# Side-chain replacements in a minibinder against a bHLH protein

A tyrosine stands out on a helical stretch of the target, offering a binder both an aromatic face and a hydroxyl group. The rest of the site mixes leucines and isoleucines with charged and polar side chains. The target is a BHLH domain-containing protein from Lichtheimiaceae, and the sequence used here may be just one domain of it.

Target sequence: MNPSLRGQGPRRHPRDRMNHNANERLRRNLLNAQFDTLANLLPIPWNNHGRPTKRYIIEAALQWIEDIQYREFQYMEQVRHLQIENARLANEI

The starting design is an 85-residue minibinder that meets the target mainly through its first and second helices.

Starting sequence: MRRAEIRELRRERRALEKHLLRIEKTVLGIMLNAAADRGLSSEDREEFLEDFRQFRRLLRGTPGEPREEIKEALREIREIFPDDD

Modelled complex:
Amino acid sequence: MNPSLRGQGPRRHPRDRMNHNANERLRRNLLNAQFDTLANLLPIPWNNHGRPTKRYIIEAALQWIEDIQYREFQYMEQVRHLQIENARLANEI
Amino acid sequence: MRRAEIRELRRERRALEKHLLRIEKTVLGIMLNAAADRGLSSEDREEFLEDFRQFRRLLRGTPGEPREEIKEALREIREIFPDDD
């Protein structure tokens, strides 16, 4: 198979090609911006070796969600404990 | 003194909830945009779907009731991708 024939699809009007490429670039940029936003919300180490992969960012987000859920549970238990103590002290008077 | 401690703990919990919500909404937005991407390879699509399944499991594993904003976002995703379980 000739490699040059692989790159040739149906001929498009030049204007339609420009709009299609612009829309694909916009969609890709939006997705990349969302990944950058997510990475900035996470405690990912700043590194000079390159940008973290999309897979790494997602896995870090899932781990961080689990960690936050556990910490939220711990806060709820601490509040419950203090409320019980407050009720106990109020009854001792 | 105990009331002040409770007030501070609740403030810290609300801050965590706010941060968690931002992260969850951003992940959901990524999943919606990635699912709408027609140029997504079969391998990338499968990775996306696995990440989405894991994310849904985390949301359902939260102690207590899931937040209403997250429930609504999950309903929106189901309407767009009605390949339901």

All structures here are predicted, and every outcome is computed from their interfaces rather than measured. Each variant makes one replacement in the binder and is compared with the baseline, meaning the best design so far.

## E12K

Binder E12, in the first helix, lies against that tyrosine, target Y75, and forms a hydrogen bond with it. What happens when lysine reverses the charge?

Prediction: The variant ranks better and becomes the baseline. K12 still touches Y75 without the hydrogen bond, and binder H19 gains a hydrogen bond to target W64. This region, near target E72, may prefer a positive side chain to a negative one, although K12 forms no salt bridge.

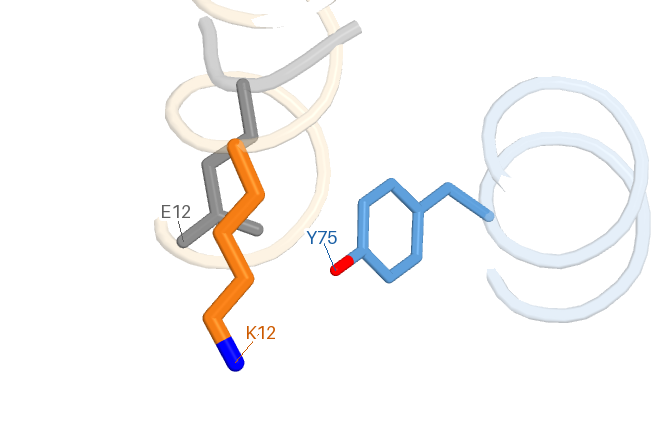
E12K beside target Y75, with the old side chain in gray, the new one in orange and the target residue in blue. The close-ups each come from a single predicted structure, whose polar contacts are dashed; a bond that most other predictions lack is treated as absent in the text.

## D51W

In the second helix, binder D51 forms a salt bridge with target R55 and touches target I58. How does a bulky, uncharged tryptophan compare?

Prediction: The replacement is predicted to be neutral, so D51 stays. W51 rests against both target residues, and its broad ring may make up for the lost salt bridge.

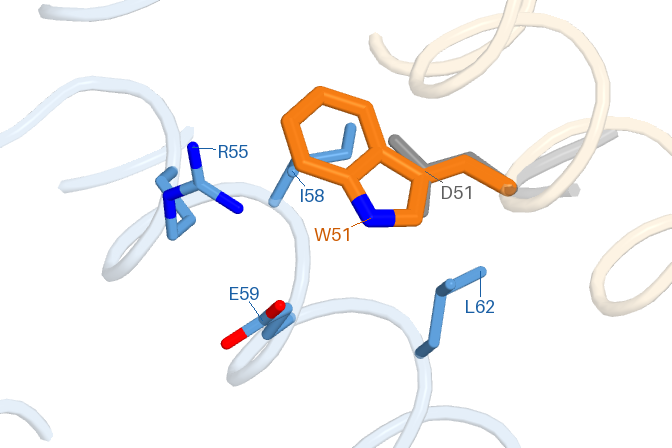
D51W with target R55, I58, E59 and L62.

## L20A

Binder L20, in the first helix, sits against target I65 and I68. What follows from shortening it to alanine?

Prediction: Predicted affinity is lower, and L20 is retained. A20 reaches only I68, while binder D37 gains contact with target R27. A methyl group probably leaves this hydrophobic patch poorly covered.

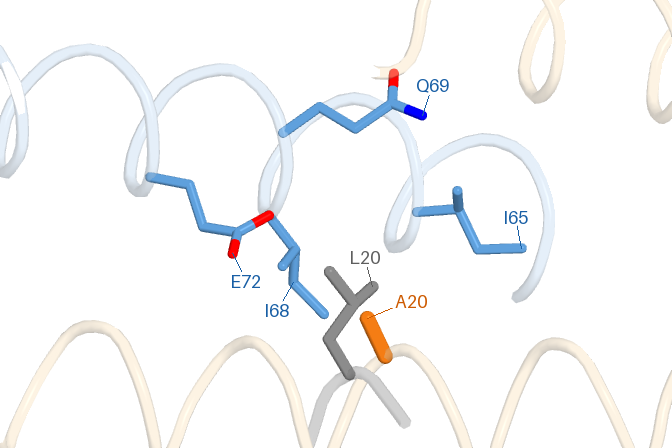
L20A with target I65, I68, Q69 and E72.

## R3P

Binder R3, at the start of the first helix, only grazes target N86. Does proline change the ranking?

Prediction: The variant ranks about the same and is not carried forward. P3 has no consistent contact with the target. There is little interaction to lose, and proline is generally easier to accommodate in a helix's first turn than in its middle.

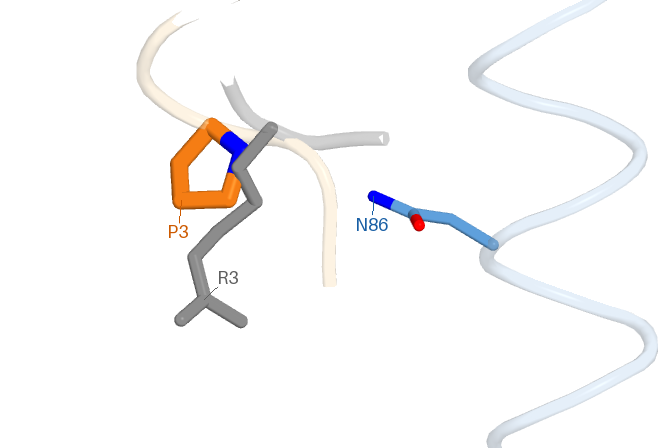
R3P with target N86.

## D37M

Binder D37 lies in the loop after the first helix and, in the baseline, makes only glancing contact with target R27. How does a flexible, nonpolar methionine fare?

Prediction: It ranks worse, so D37 remains. M37 reaches target R27, R28 and L31, and binder G29 and N33 gain hydrogen bonds. However, binder I23, D51 and Q54 lose contact with target I65, I58 and L62, respectively. Gains near the loop may come at a cost elsewhere, though this exchange need not be what lowers the ranking.

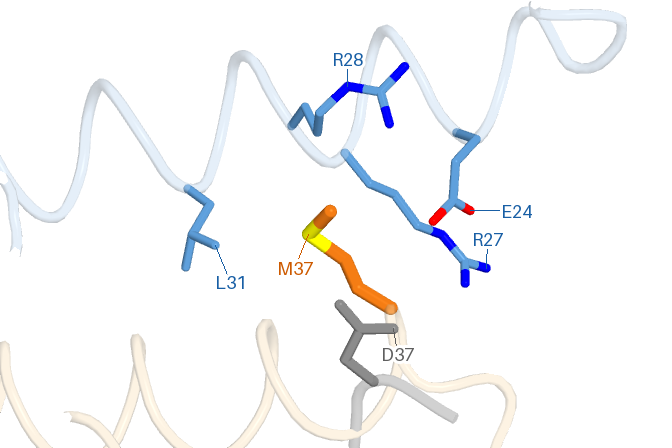
D37M with target E24, R27, R28 and L31.

## L16W

Binder L16, in the first helix, nestles among target I68, R71, E72 and Y75. What does the larger tryptophan do here?

Prediction: The replacement is predicted to be deleterious and is dropped. W16 keeps I68 and E72 but loses R71 and Y75. Among other shifts, binder H19 trades its hydrogen bond to target W64 for simple contact, and binder R10 leaves target V79. The rigid ring probably fits this space less well than leucine.

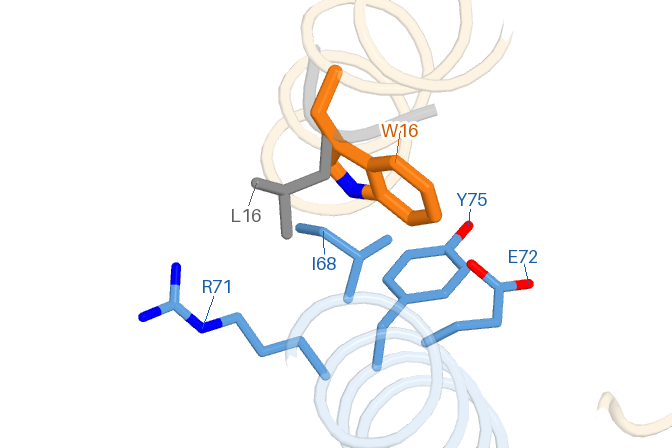
L16W with target I68, R71, E72 and Y75.

## L9V

Binder L9, also in the first helix, touches target Y75, Q78 and V79. Does the shorter valine make a difference?

Prediction: Predicted affinity is essentially unchanged, and L9 stays. V9 meets the same residues, although binder R2 loses contact with target L82. A smaller hydrophobic side chain appears sufficient here.

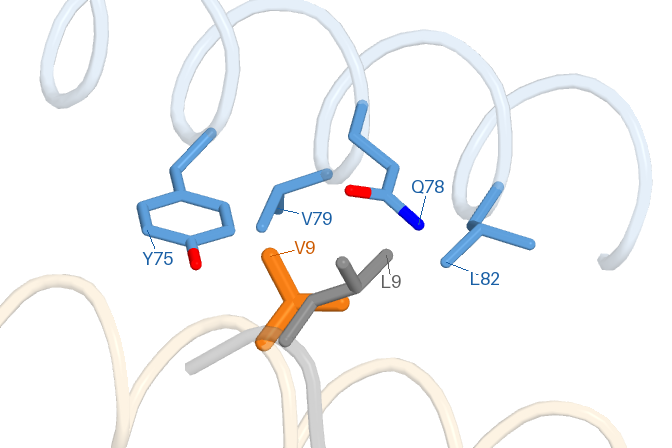
L9V with target Y75, Q78, V79 and L82.

## D37L

Binder D37, the loop residue that brushes target R27, now becomes leucine. How does this branched nonpolar side chain rank?

Prediction: It ranks level with the baseline, which keeps D37. Like methionine, L37 reaches target R27, R28 and L31, and the same contacts with target I65, I58 and L62 disappear. Those shared losses therefore cannot alone explain methionine's result. Here binder N33 and A36 gain contacts around target R27 and L30, which might compensate, but the difference remains uncertain.

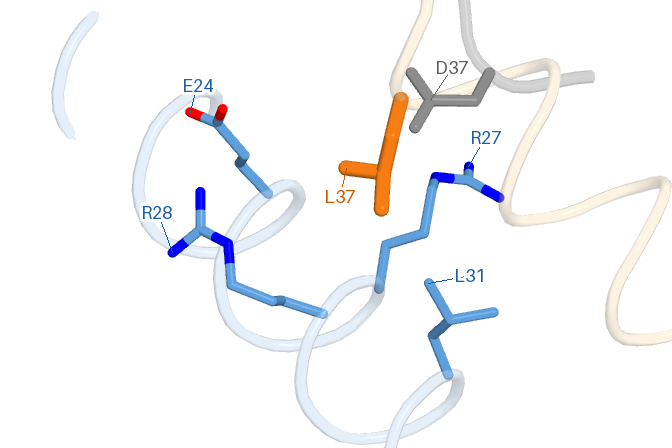
D37L with target E24, R27, R28 and L31.

## K12R

Binder K12 leans on target Y75 from the first helix. What happens when arginine supplies the positive charge instead?

Prediction: The swap is predicted to be neutral, leaving K12 in place. R12 touches Y75 as lysine does. This fits the idea that charge matters more at this position than the shape of the basic group.

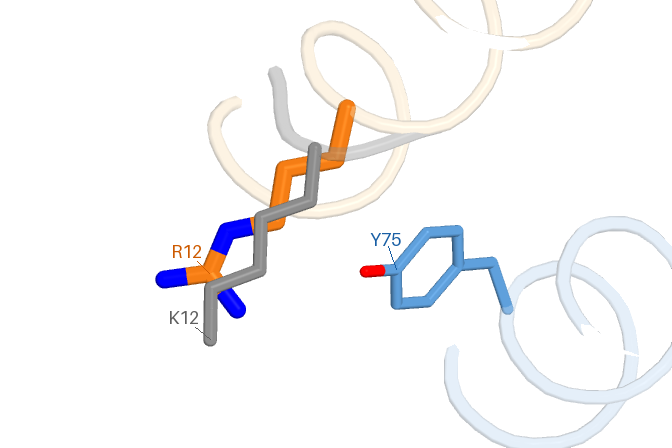
K12R with target Y75.

## T62L

Binder T62, in a loop after the second helix, forms a hydrogen bond with target Q69. What is the effect of leucine?

Prediction: The variant ranks worse, and threonine is kept. The new leucine touches Q69, but its side chain cannot hydrogen-bond to the amide. Losing that polar pairing is the likely cost.

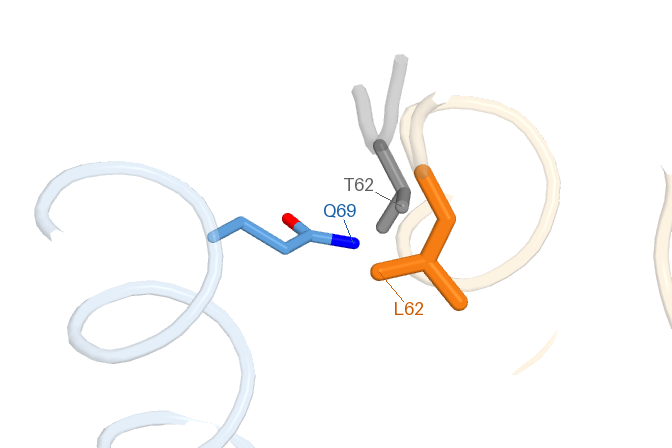
Binder replacement T62L with target Q69.

## I30L

Binder I30, late in the first helix, fits against target L31, Q34, F35 and L38. How does its isomer leucine compare?

Prediction: Leucine gives lower predicted affinity and is not adopted. It touches the same residues, while binder T26 loses target T37 and binder E5 gains target L82. The local contacts do not explain the result, but isoleucine's branch at the beta carbon, next to the backbone, may give a better fit.

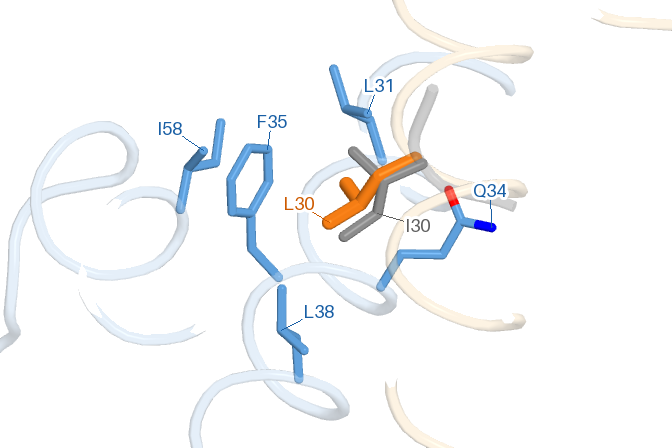
I30L with target L31, Q34, F35, L38 and I58.

## I30V

Valine is also beta-branched, but smaller. What happens when it replaces binder I30 against target L31, Q34, F35 and L38?

Prediction: The ranking is about the same, and I30 remains. V30 keeps only Q34 and F35, while binder H19 and I23 gain contact with target I68 and W64, respectively. Taken with I30L, this suggests that branching matters more here than reach.

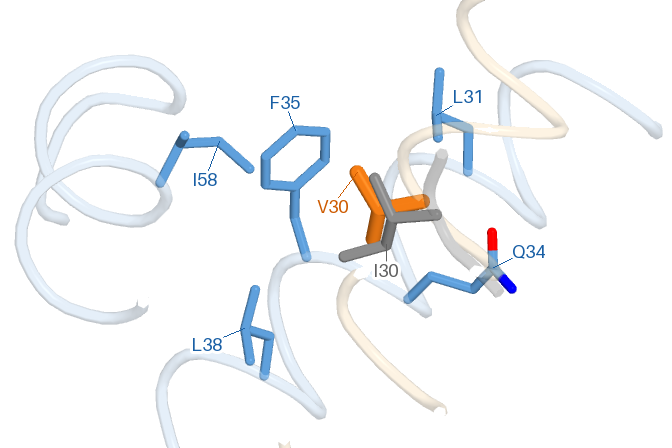
I30V with target L31, Q34, F35, L38 and I58.

## F55E

Binder F55, in the second helix, lays its ring against target L62 and I65. What follows from putting a charged glutamate there?

Prediction: The replacement is predicted to be neutral, and F55 stays. E55 makes no lasting target contact, and binder I23, D51 and Q54 also lose hydrophobic partners. Meanwhile, binder R67 reaches target Q69 and forms a salt bridge with target E72. This rearrangement may offset the losses, so the result need not mean that F55 contributes nothing.

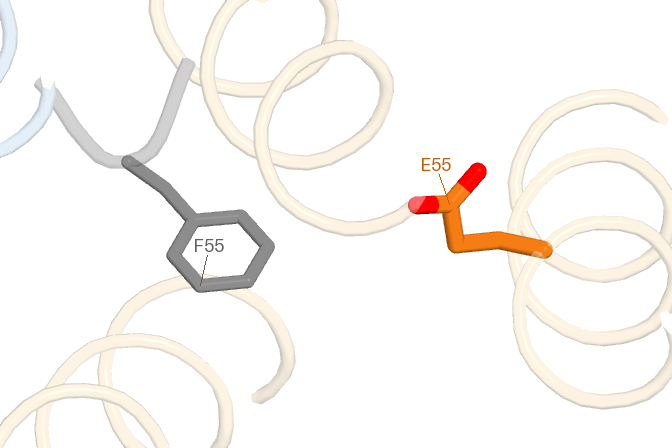
F55E with the old binder laid onto the new pose, and no target residue near enough to be drawn.

## T26Y

Binder T26, in the first helix, contacts target T37 and L38. How does the much larger tyrosine fare?

Prediction: Predicted affinity holds steady, and the baseline keeps T26. Y26 touches target T37 and L41, while binder H19 loses its hold on L41 and binder E24 meets target I65. The ring seems to redistribute contacts without a net gain.

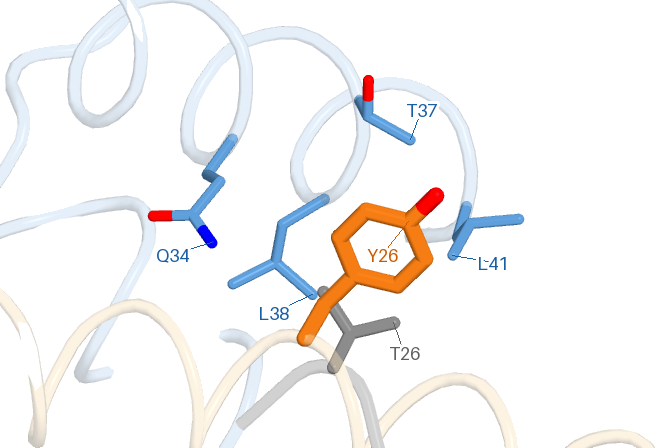
T26Y with target Q34, T37, L38 and L41.

## R22K

Binder R22 runs alongside target L41 from the first helix. Does lysine behave differently?

Prediction: The two rank about equally, so R22 stays. K22 preserves the contact, probably because either side chain can offer its nonpolar stem to the leucine.

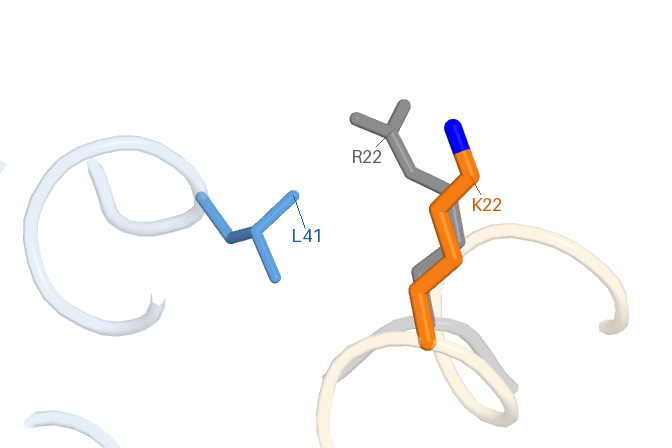
R22K with target L41.

## R2Q

Binder R2, in the loop before the first helix, touches target L82, E85 and N86. What does an uncharged glutamine change?

Prediction: This replacement is predicted to be neutral and is not kept. Q2 retains L82 and N86 but loses E85, suggesting that a positive charge near that glutamate adds little.

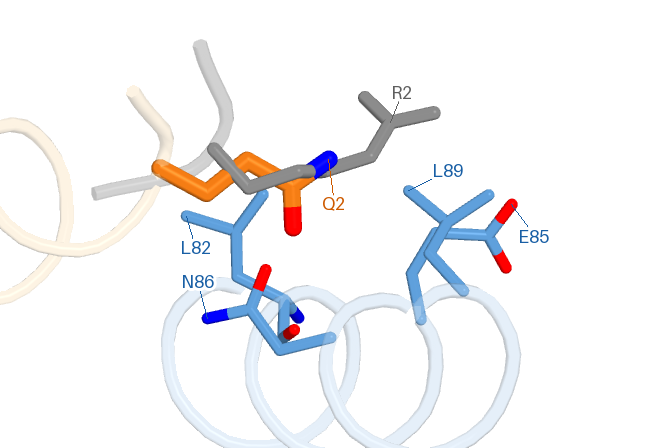
R2Q with target L82, E85, N86 and L89.

## V27A

Binder V27, in the first helix, rests on target L38. What happens when it is trimmed to alanine?

Prediction: The replacement is predicted to be deleterious, so V27 remains. A27 scarcely reaches L38. Binder F48 and F55 gain contact with target F35 and I58, respectively, but apparently do not make up for the missing hydrophobic bulk.

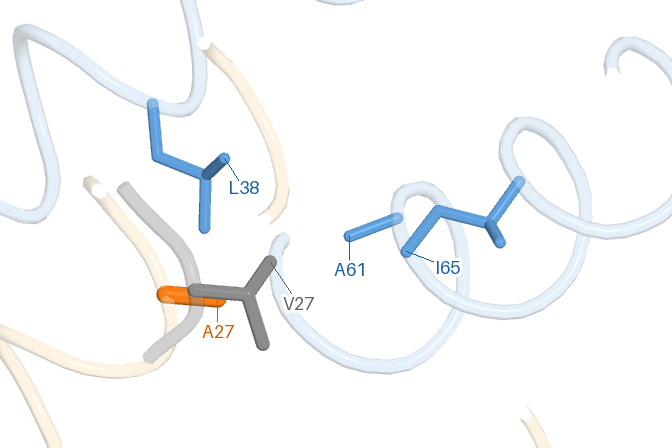
V27A with target L38, A61 and I65.

## E17Y

Binder E17, in the first helix, touches target E72, which carries the same charge. How does tyrosine compare?

Prediction: Predicted affinity is higher, and Y17 joins K12 in the baseline. Y17 itself has no persistent target contact. Binder L20, E24 and N33 gain contact with target Q69, I65 and R27, respectively, while binder H19 loses its hydrogen bond to target W64. Relief of charge repulsion is a likelier explanation than anything specific to the aromatic ring.

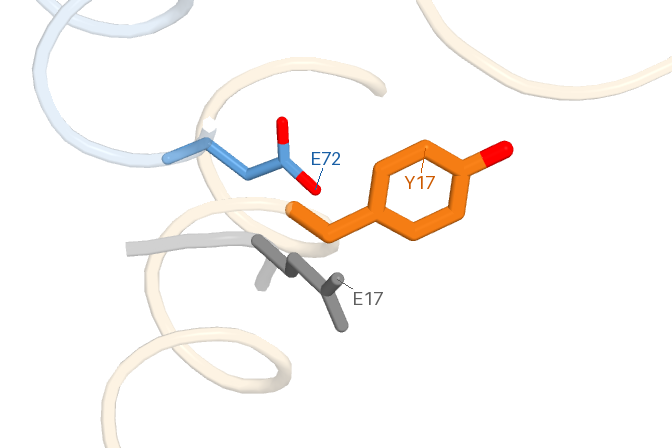
E17Y with target E72.

## R22E

Binder R22 still lies against target L41 in this baseline. What follows from reversing its charge with glutamate?

Prediction: The ranking shows no clear change, and R22 is retained. E22 also touches L41. Since arginine, lysine and glutamate all serve, the contact probably depends on the side chain's stem rather than its charged tip.

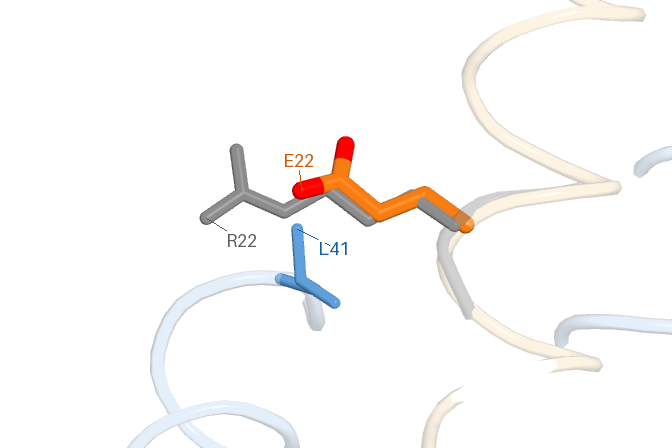
R22E with target L41.

## The resulting design

The best design overall carries E12K and E17Y, and it ranks far better than the starting design.

Final sequence: MRRAEIRELRRKRRALYKHLLRIEKTVLGIMLNAAADRGLSSEDREEFLEDFRQFRRLLRGTPGEPREEIKEALREIREIFPDDD

Its interface is predicted with confidence. The binder's first helix follows the target from R27 to Q83, with binder R13 forming a salt bridge to target E72. The second helix covers target I58, L62 and I65, and pairs binder E47 and D51 with target R55.

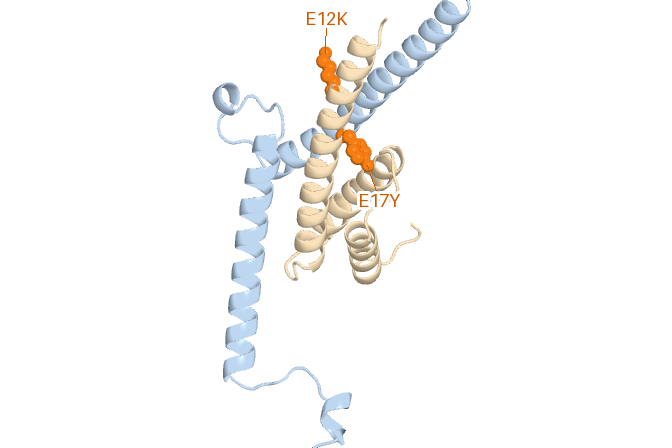
The whole final complex, with the target in pale blue, the binder in pale orange and the side chains changed by E12K and E17Y as orange spheres.

## What this target wants from a binder

The predictions favor a row of well-fitted aliphatic side chains along the binder's first helix. These are leucine at position 16 against target I68 and Y75, leucine at 20 against target I65 and I68, valine at 27 against target L38, and a beta-branched isoleucine or valine at 30 near target F35. They also favor a hydrogen-bonding side chain at binder position 62, facing target Q69.

Near target E72 and Y75, the predictions favor removing negative charge from the binder, with lysine or arginine at position 12 and an uncharged residue at 17, where tyrosine is the only replacement tried. Binder positions 2, 3, 9, 22, 26, 51 and 55 tolerate the replacements made there, one at a time, without a clear gain.

The choices to avoid in the binder, according to these predictions, are glutamate at 12 or 17, alanine at 20 or 27, tryptophan at 16, leucine at 30 or 62, and methionine at 37. Added bulk does not by itself raise predicted affinity, which appears to depend more on matching the target's local shape and charge.